Antibody recognition of a UPF0033 domain-containing protein

The target is a UPF0033 domain-containing protein from Pseudomonadota, or possibly one domain of it: MSETVLDVRGLSCPLPVLKANRVLRDLPEGARLRVLATDRASVSDFQVFCRETGHALVSFADENGVFAFTIKRRAQG

The starting antibody Fv, numbered sequentially along each chain, is: VH: EVQLVQSGAEVKKPGSSVKVSCKASGGNFSRDAFSWVRQAPGQGLEWMGAIVILYGYTNYAQKFQGRVTITADESTSTAYMELSSLRSEDTAVYYCAREKLFHGYLDYWGQGTLVTVSS VL: NFMLTQPHSVSESPGKTVTISCTRSSGEQVPLPRQWYQQRPGSAPTTVIYEGKKRASGVPDRFSGSIDSSSNSASLTISGLKTEDEADYYCQSNDVITDRTIFGGGTKLTVL

Backbone model:
Amino acid sequence: MSETVLDVRGLSCPLPVLKANRVLRDLPEGARLRVLATDRASVSDFQVFCRETGHALVSFADENGVFAFTIKRRAQG
Amino acid sequence: EVQLVQSGAEVKKPGSSVKVSCKASGGNFSRDAFSWVRQAPGQGLEWMGAIVILYGYTNYAQKFQGRVTITADESTSTAYMELSSLRSEDTAVYYCAREKLFHGYLDYWGQGTLVTVSS
Amino acid sequence: NFMLTQPHSVSESPGKTVTISCTRSSGEQVPLPRQWYQQRPGSAPTTVIYEGKKRASGVPDRFSGSIDSSSNSASLTISGLKTEDEADYYCQSNDVITDRTIFGGGTKLTVL
């Protein structure tokens, strides 16, 4: 499985989660999306997003104000 | 079952504005997004814009930027689309359509509202 | 400025199979279309296919969707055509960069 990277640094809530949703819908089951964001609201937004969609929030890191999320595409169906 | 009921047909003069309502029932309004899609006589579907209720976020097609305003009232579960500076080319049926948040497709459509722009 | 191109019209006899194409004209920022809508004369559109291949509730299994990345297209296939299938059909995608919805131009299906 390949890992796709989505760079949403500089974008404000709710754009990071909305763009991640569109990308994830095009990914195959179990594929990973790495999201790079700078808006602090993204931390809560991605927790809610993964809870609501069933995607797995595999990891989170804060590297000098860059929030990196790894999200695993849920099983289809 | 979600149901979308739109306001009635309108006849407008050029240069005026129209505001169409779309009342939703049977779902969770705060977790919905609503698109407005119009269809001129004999023509195809044309997306105008949408609102994502949870975030209060609106996005408009470039063609309508500056003329369209999409709003919602959570207390009445109603979405609105207002189109200003009307022209005869704006004569169309205007639909609202619902997407459950994060689902990415329109699953319920309103019955449509005919707006006729004539002098 | 992305377009989803559909044939203006298609026709076929009852019992036969028809395929309606939806081709992405240019630009990689618009995913291949994953939704199809049916609009019968005088009615609002209804969802037929979502997420590329899934049928909406109540849609017969003779309706199917497919995606062909090599030809930059998606297709709606209707087998065992019935006169009730006579309608306009629209594909739909979204621009990832602008987050805007894009419809194809529509295809009028006539069942002769």

All structures and shifts in binding described here come from computation, not experiment.

The first step makes four changes together: heavy Tyr55 to Leu, heavy Gly104 to Pro, light Arg34 to Gln and light Ile97 to Trp. Heavy Tyr55 rests on target Cys13 and Pro14, and heavy Gly104 grazes target Arg25. Light Arg34 forms a salt bridge with target Asp26, while light Ile97 makes a backbone hydrogen bond to target Lys19. The variant ranks far worse than the starting design, which remains the working design. No reliable bound arrangement emerges, so the loss cannot be assigned to any one change.

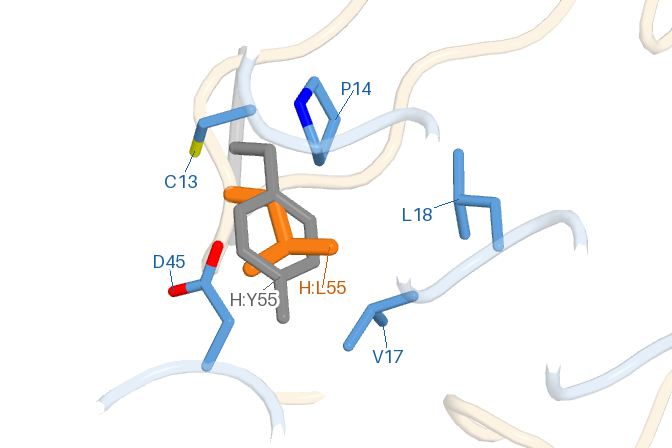
Heavy Tyr55 to Leu, with the old side chain in gray, the new one in orange, and target Cys13, Pro14, Val17, Leu18 and Asp45 in blue. These views use one predicted model apiece and draw its polar contacts as dashes; some don't hold up in repeat predictions, and the text doesn't count them.

The second step changes heavy Phe102 to Tyr in CDR-H3. The phenylalanine lies against target Val17, Asn21, Phe49, Glu52 and Thr53, and makes a backbone hydrogen bond to Asn21. The prediction is about level, and the change is not kept. Tyrosine reproduces these contacts, and light Val96 now touches target Arg22. The site appears to accept the added hydroxyl without gaining much from it.

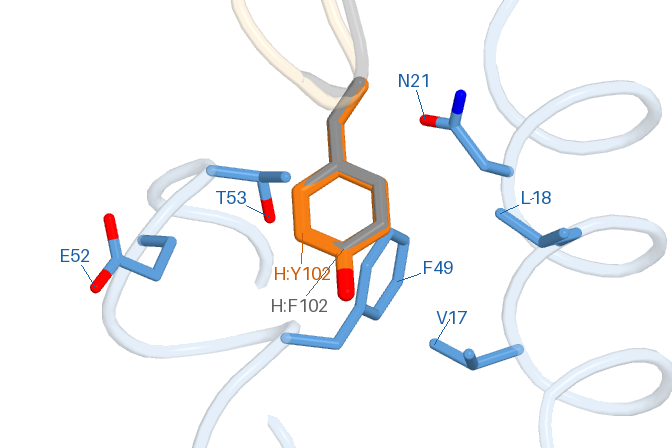
Heavy Phe102 to Tyr among target Val17, Leu18, Asn21, Phe49, Glu52 and Thr53.

Next comes heavy Phe102 to Met, which puts a flexible hydrophobic chain where the ring meets target Val17, Phe49 and their helical neighbours. This design is a far poorer predicted binder and is set aside. It cannot be placed on the target with confidence. Since tyrosine is tolerated, the site probably needs the breadth and rigidity of a ring in addition to hydrophobic character.

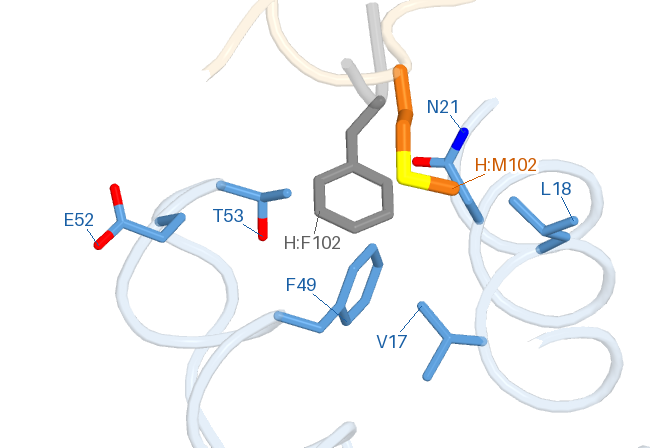
Heavy Phe102 to Met, with target Val17, Asn21, Phe49 and neighbouring residues.

The fourth step combines heavy Arg31 to Lys, heavy Phe102 to His, light Asn94 to Tyr and light Ile97 to Tyr. Heavy Arg31 pairs with target Glu52, part of the patch under heavy Phe102. Light Asn94 hydrogen bonds to target Arg22, and light Ile97 has its backbone bond to target Lys19. The combination comes out far behind in the prediction and is dropped, with no dependable complex to inspect. The smaller, more polar histidine may be a poor substitute for phenylalanine, but the other changes could equally be responsible.

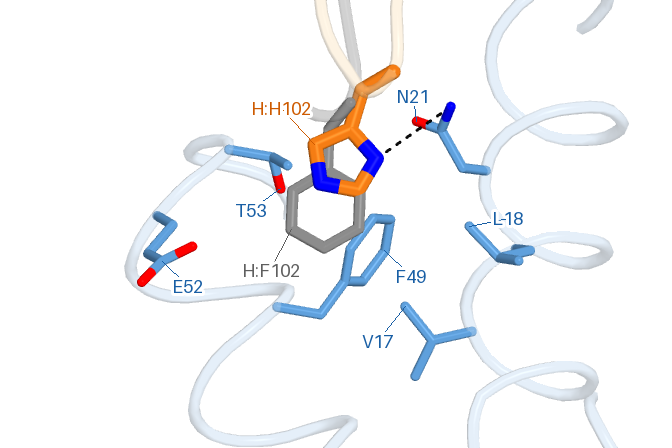
Heavy Phe102 to His beside target Val17, Asn21, Phe49, Glu52 and Thr53.

The fifth step pairs heavy Phe102 to Tyr with light Pro31 to Ser. The phenylalanine occupies the patch around target Phe49, and the proline, in CDR-L1, leans on target Asp26. This pair ranks better and becomes the working design. Tyrosine keeps the ring contacts and adds a backbone hydrogen bond to target Arg25, while serine only brushes Asp26. Because tyrosine alone makes little difference, the gain seems to depend on the serine, by itself or in partnership. Removing the proline may let the loop settle more comfortably.

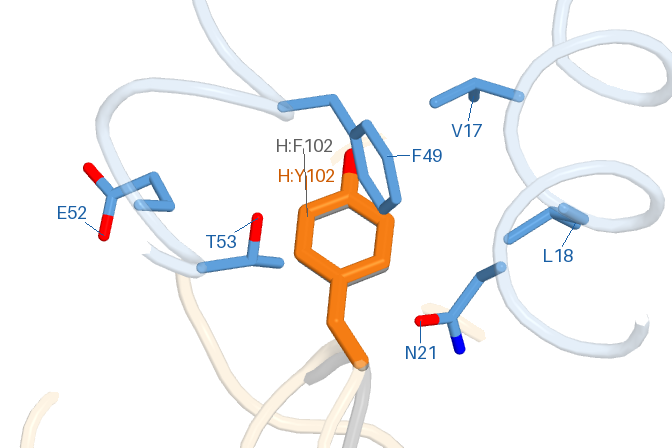
Heavy Phe102 to Tyr, shown with target Val17, Leu18, Asn21, Phe49, Glu52 and Thr53.

In the sixth step, heavy Tyr57 to Phe accompanies light Gly52 to Asn. The tyrosine, in CDR-H2, covers target Pro14, Leu15 and Leu18, whereas the glycine, in CDR-L2, has no persistent contact with the target. The result is inferior by the score, and the working design stands. Phenylalanine covers the same residues and asparagine finds no lasting partner, so the contacts do not explain the decline.

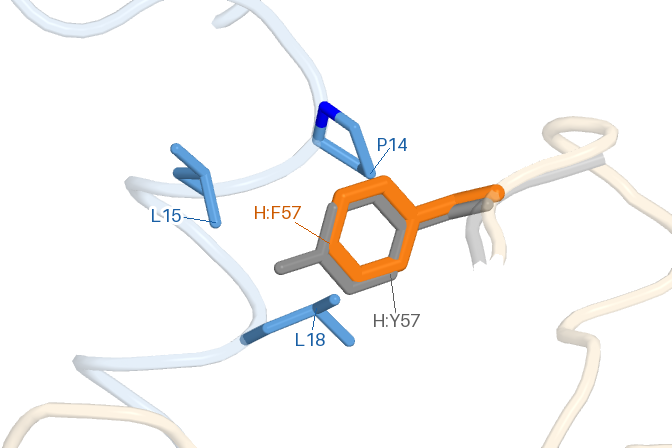
Heavy Tyr57 to Phe next to target Pro14, Leu15 and Leu18.

The seventh step changes heavy Tyr57 to Asn, replacing the ring over target Pro14, Leu15 and Leu18 with a short amide. The variant is expected to be a much weaker binder and is discarded. Asparagine still reaches Pro14 and Leu18 but loses Leu15. Farther away, light Ser31 and Val96 gain contacts around target Asp26, while light Glu51 loses its salt bridge to target Arg25 and light Ile97 its bond to target Lys19. A small polar group probably covers this nonpolar patch poorly, and the distant effects suggest that the whole antibody shifts.

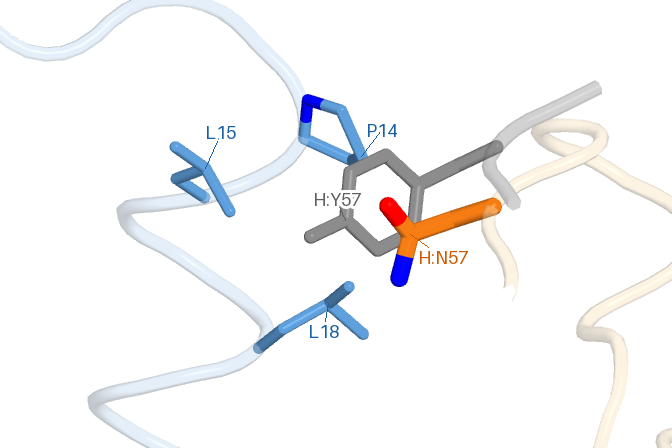
Heavy Tyr57 to Asn next to target Pro14, Leu15 and Leu18.

Heavy Tyr55 to Gln follows, at the nearby ring that lies on target Cys13 and Pro14. It ranks far worse and is not retained. The complex is too uncertain for new contacts to be described. Glutamine can form hydrogen bonds but lacks a broad aromatic face, which is plausibly what this nonpolar stretch of target loop requires.

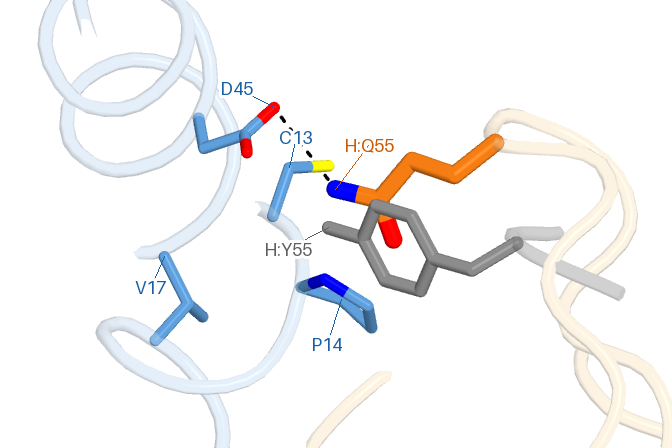
Heavy Tyr55 to Gln, with target Cys13, Pro14, Val17 and Asp45.

The ninth step changes light Glu51 to Arg in CDR-L2. In the working design, the glutamate forms salt bridges with target Arg25 and Arg74 and a hydrogen bond with target Gln76. The prediction puts this variant far behind, so glutamate stays. The new arginine touches target Gly77 and sits close to the positive charge of Arg74. Exchanging attraction for repulsion at a basic patch is the likely cost.

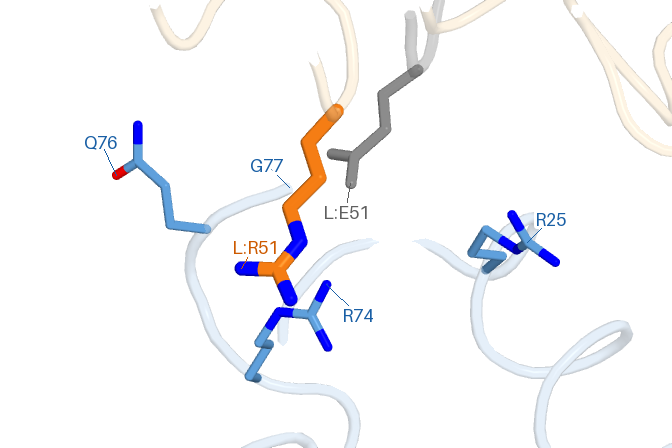
Light Glu51 to Arg among target Arg25, Arg74, Gln76 and Gly77.

The tenth step brings together heavy Tyr57 to Phe, heavy Gly104 to Leu, light Ser31 to Asn and light Arg100 to Gln. Heavy Tyr57 covers target Pro14, Leu15 and Leu18, and heavy Gly104 only skims target Arg22 and Arg25. Light Ser31 scarcely reaches target Asp26, and light Arg100 has no stable partner on the target. The outcome is a better predicted binder, and all four changes enter the working design.

Heavy Leu104 now lies against target Asn21, Arg22 and Arg25. Light Asn31 hydrogen bonds to target Asp26 and to the backbone of target Arg22, and Asp26 also gains a salt bridge from light Arg24 and a backbone hydrogen bond from light Leu32. In exchange, light Glu51 gives up its bridge to target Arg25, and light Asn94 its hydrogen bond to target Arg22. Heavy Phe57 keeps the earlier contacts, and light Gln100 remains unengaged. The space filled by leucine and the richer bonding around Asp26 are plausible sources of the gain, although no single change is isolated.

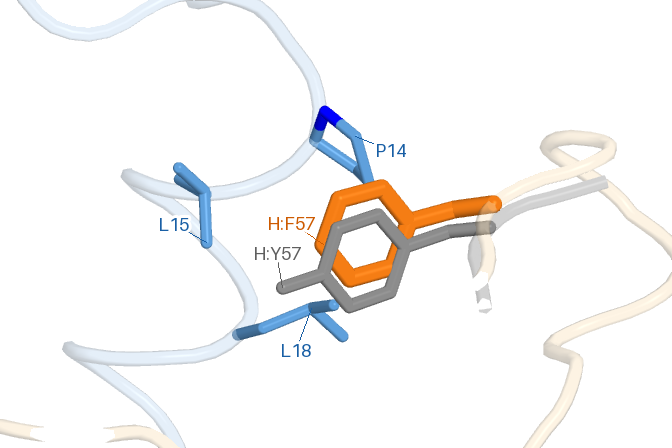
Heavy Tyr57 to Phe, shown with target Pro14, Leu15 and Leu18.

The eleventh step changes light Asp99 to Val in CDR-L3, where the aspartate forms salt bridges with target Lys19 and Arg22. The variant is superior by the score and is carried forward. Valine nestles against target Leu15, Leu18, Lys19 and Arg22, and both it and light Asp95 gain backbone hydrogen bonds to Arg22. Lysine and arginine have long hydrocarbon stems, which can form a nonpolar surface together with adjacent leucines. Covering that surface is probably worth more here than the salt bridges, whose benefit is offset by the cost of stripping water from a carboxylate.

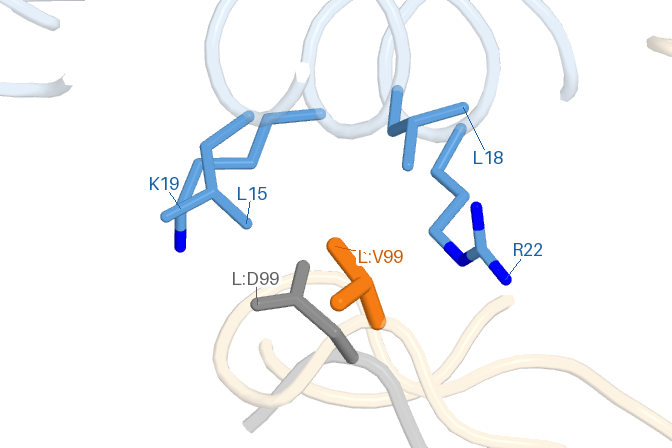
Light Asp99 to Val among target Leu15, Leu18, Lys19 and Arg22.

The twelfth step is light Arg34 to Leu. This CDR-L1 arginine pairs with target Asp26 and hydrogen bonds to the backbone of target Arg25. A much weaker binder is expected, and the change is rejected. Leucine holds no steady contact, and other links lapse, including those from light Arg24 to target Asp26 and from heavy Leu104 to target Asn21. Light Glu51 regains its bridge to target Arg25, evidently without making up the loss. The arginine seems to steady the surrounding interface in a way that a shorter, uncharged side chain cannot.

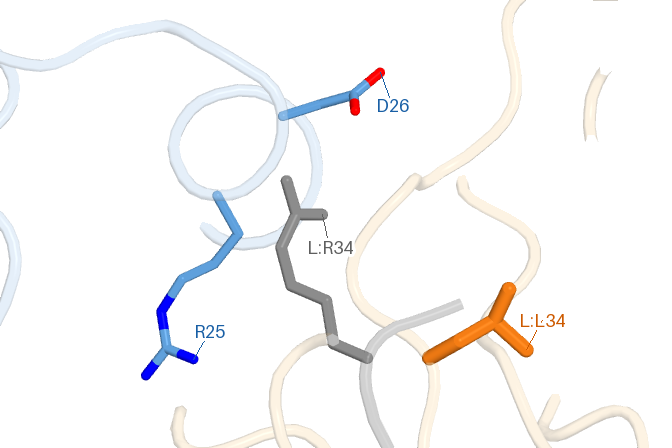
Light Arg34 to Leu beside target Arg25 and Asp26.

Light Arg34 to Lys then alters the same partner of target Arg25 and Asp26. The two designs rank about equally, and the working design keeps arginine. Lysine preserves both the salt bridge and the hydrogen bond to the target backbone. Set beside the leucine result, this suggests that the position needs a long, positively charged hydrogen bond donor, with the exact end group mattering little.

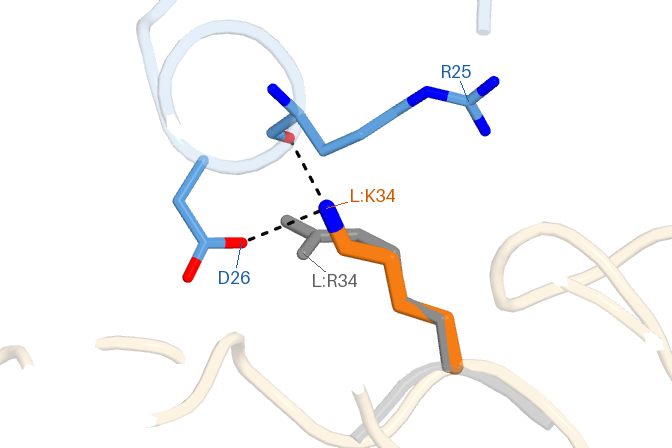
Light Arg34 to Lys beside target Arg25 and Asp26.

The fourteenth step joins heavy Leu104 to Trp with light Ile97 to Trp. The leucine contacts target Asn21, Arg22 and Arg25, and the isoleucine makes a backbone hydrogen bond to target Lys19. By the score the pair is greatly inferior, and neither change is kept. Heavy Trp104 retains target Asn21 and Arg25 but trades Arg22 for Gly77, while light Trp97 keeps the backbone bond. Heavy Tyr102 loses its hydrogen bond to target Arg25, light Asp95 its bond to target Arg22, and light Val99 its contact with target Leu15. The added bulk may disturb a close fit, though either tryptophan could be the cause.

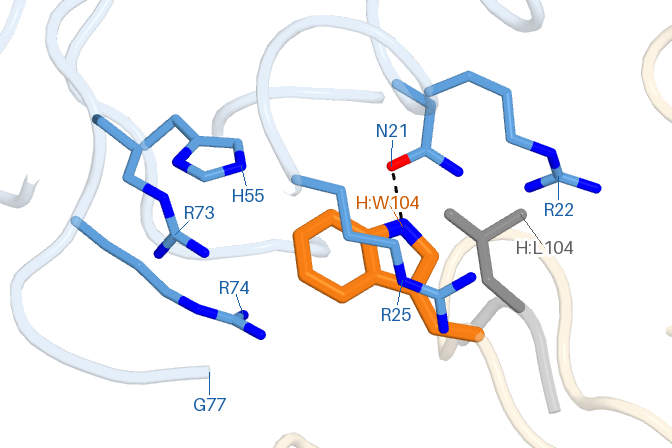
Heavy Leu104 to Trp, with target Asn21, Arg22, Arg25, Gly77 and nearby residues.

The next step changes light Asn31 to Phe, light Leu32 to Phe, light Arg34 to Ser and light Val96 to Ile. The first three residues all bond to target Asp26, while the valine touches target Arg22 and makes a backbone hydrogen bond to target Lys19. This variant comes out far behind in the prediction, leaving the working design as it is. No trustworthy binding geometry is found. Removing the polar side chains around Asp26 is a likely cause, consistent with light Arg34 to Leu, but the four effects cannot be separated.

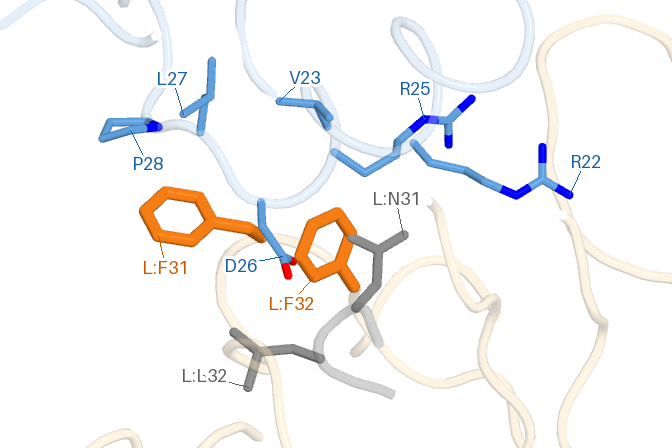
Light Asn31 to Phe and light Leu32 to Phe, overlaid on the working design's pose near target Arg22, Val23, Arg25, Asp26, Leu27 and Pro28.

The best design overall is the one reached in the eleventh step, which ranks far better than the start and has a confidently predicted interface. It carries heavy Tyr57 to Phe, Phe102 to Tyr and Gly104 to Leu, together with light Pro31 to Asn (by way of Ser), Asp99 to Val and Arg100 to Gln.

Its sequence is: VH: EVQLVQSGAEVKKPGSSVKVSCKASGGNFSRDAFSWVRQAPGQGLEWMGAIVILYGFTNYAQKFQGRVTITADESTSTAYMELSSLRSEDTAVYYCAREKLYHLYLDYWGQGTLVTVSS VL: NFMLTQPHSVSESPGKTVTISCTRSSGEQVNLPRQWYQQRPGSAPTTVIYEGKKRASGVPDRFSGSIDSSSNSASLTISGLKTEDEADYYCQSNDVITVQTIFGGGTKLTVL

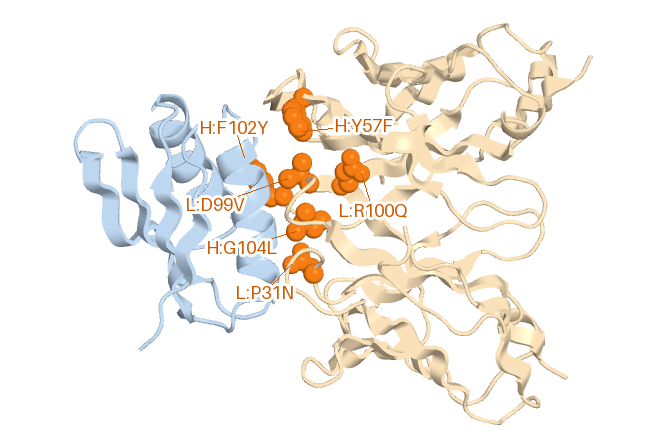
The whole final complex, with the target in pale blue, the antibody in pale orange and the side chains that differ from the start as orange spheres.

For this target, the predictions favor aromatic rings at three sites: tyrosine at heavy 55 over target Cys13 and Pro14, tyrosine or phenylalanine at heavy 57 over target Pro14, Leu15 and Leu18, and either of those rings at heavy 102 against target Phe49, Glu52 and Thr53. Along the target helix from Leu15 to Arg25 they favor moderately sized aliphatic side chains, clearly so for valine at light 99 and more tentatively for leucine at heavy 104, supported by backbone hydrogen bonds from CDR-H3 and CDR-L3.

Around target Asp26 the predictions favor polar partners, with arginine or lysine at light 34 and probably asparagine at light 31. Glutamate is preferred to arginine at light 51, near target Arg74. Heavy Arg31 keeps its salt bridge to target Glu52, although its contribution is never tested alone. The changes to avoid are replacing the rings with flexible or small polar chains, removing the positive charge at light 34, placing one at light 51, and introducing tryptophans together at heavy 104 and light 97.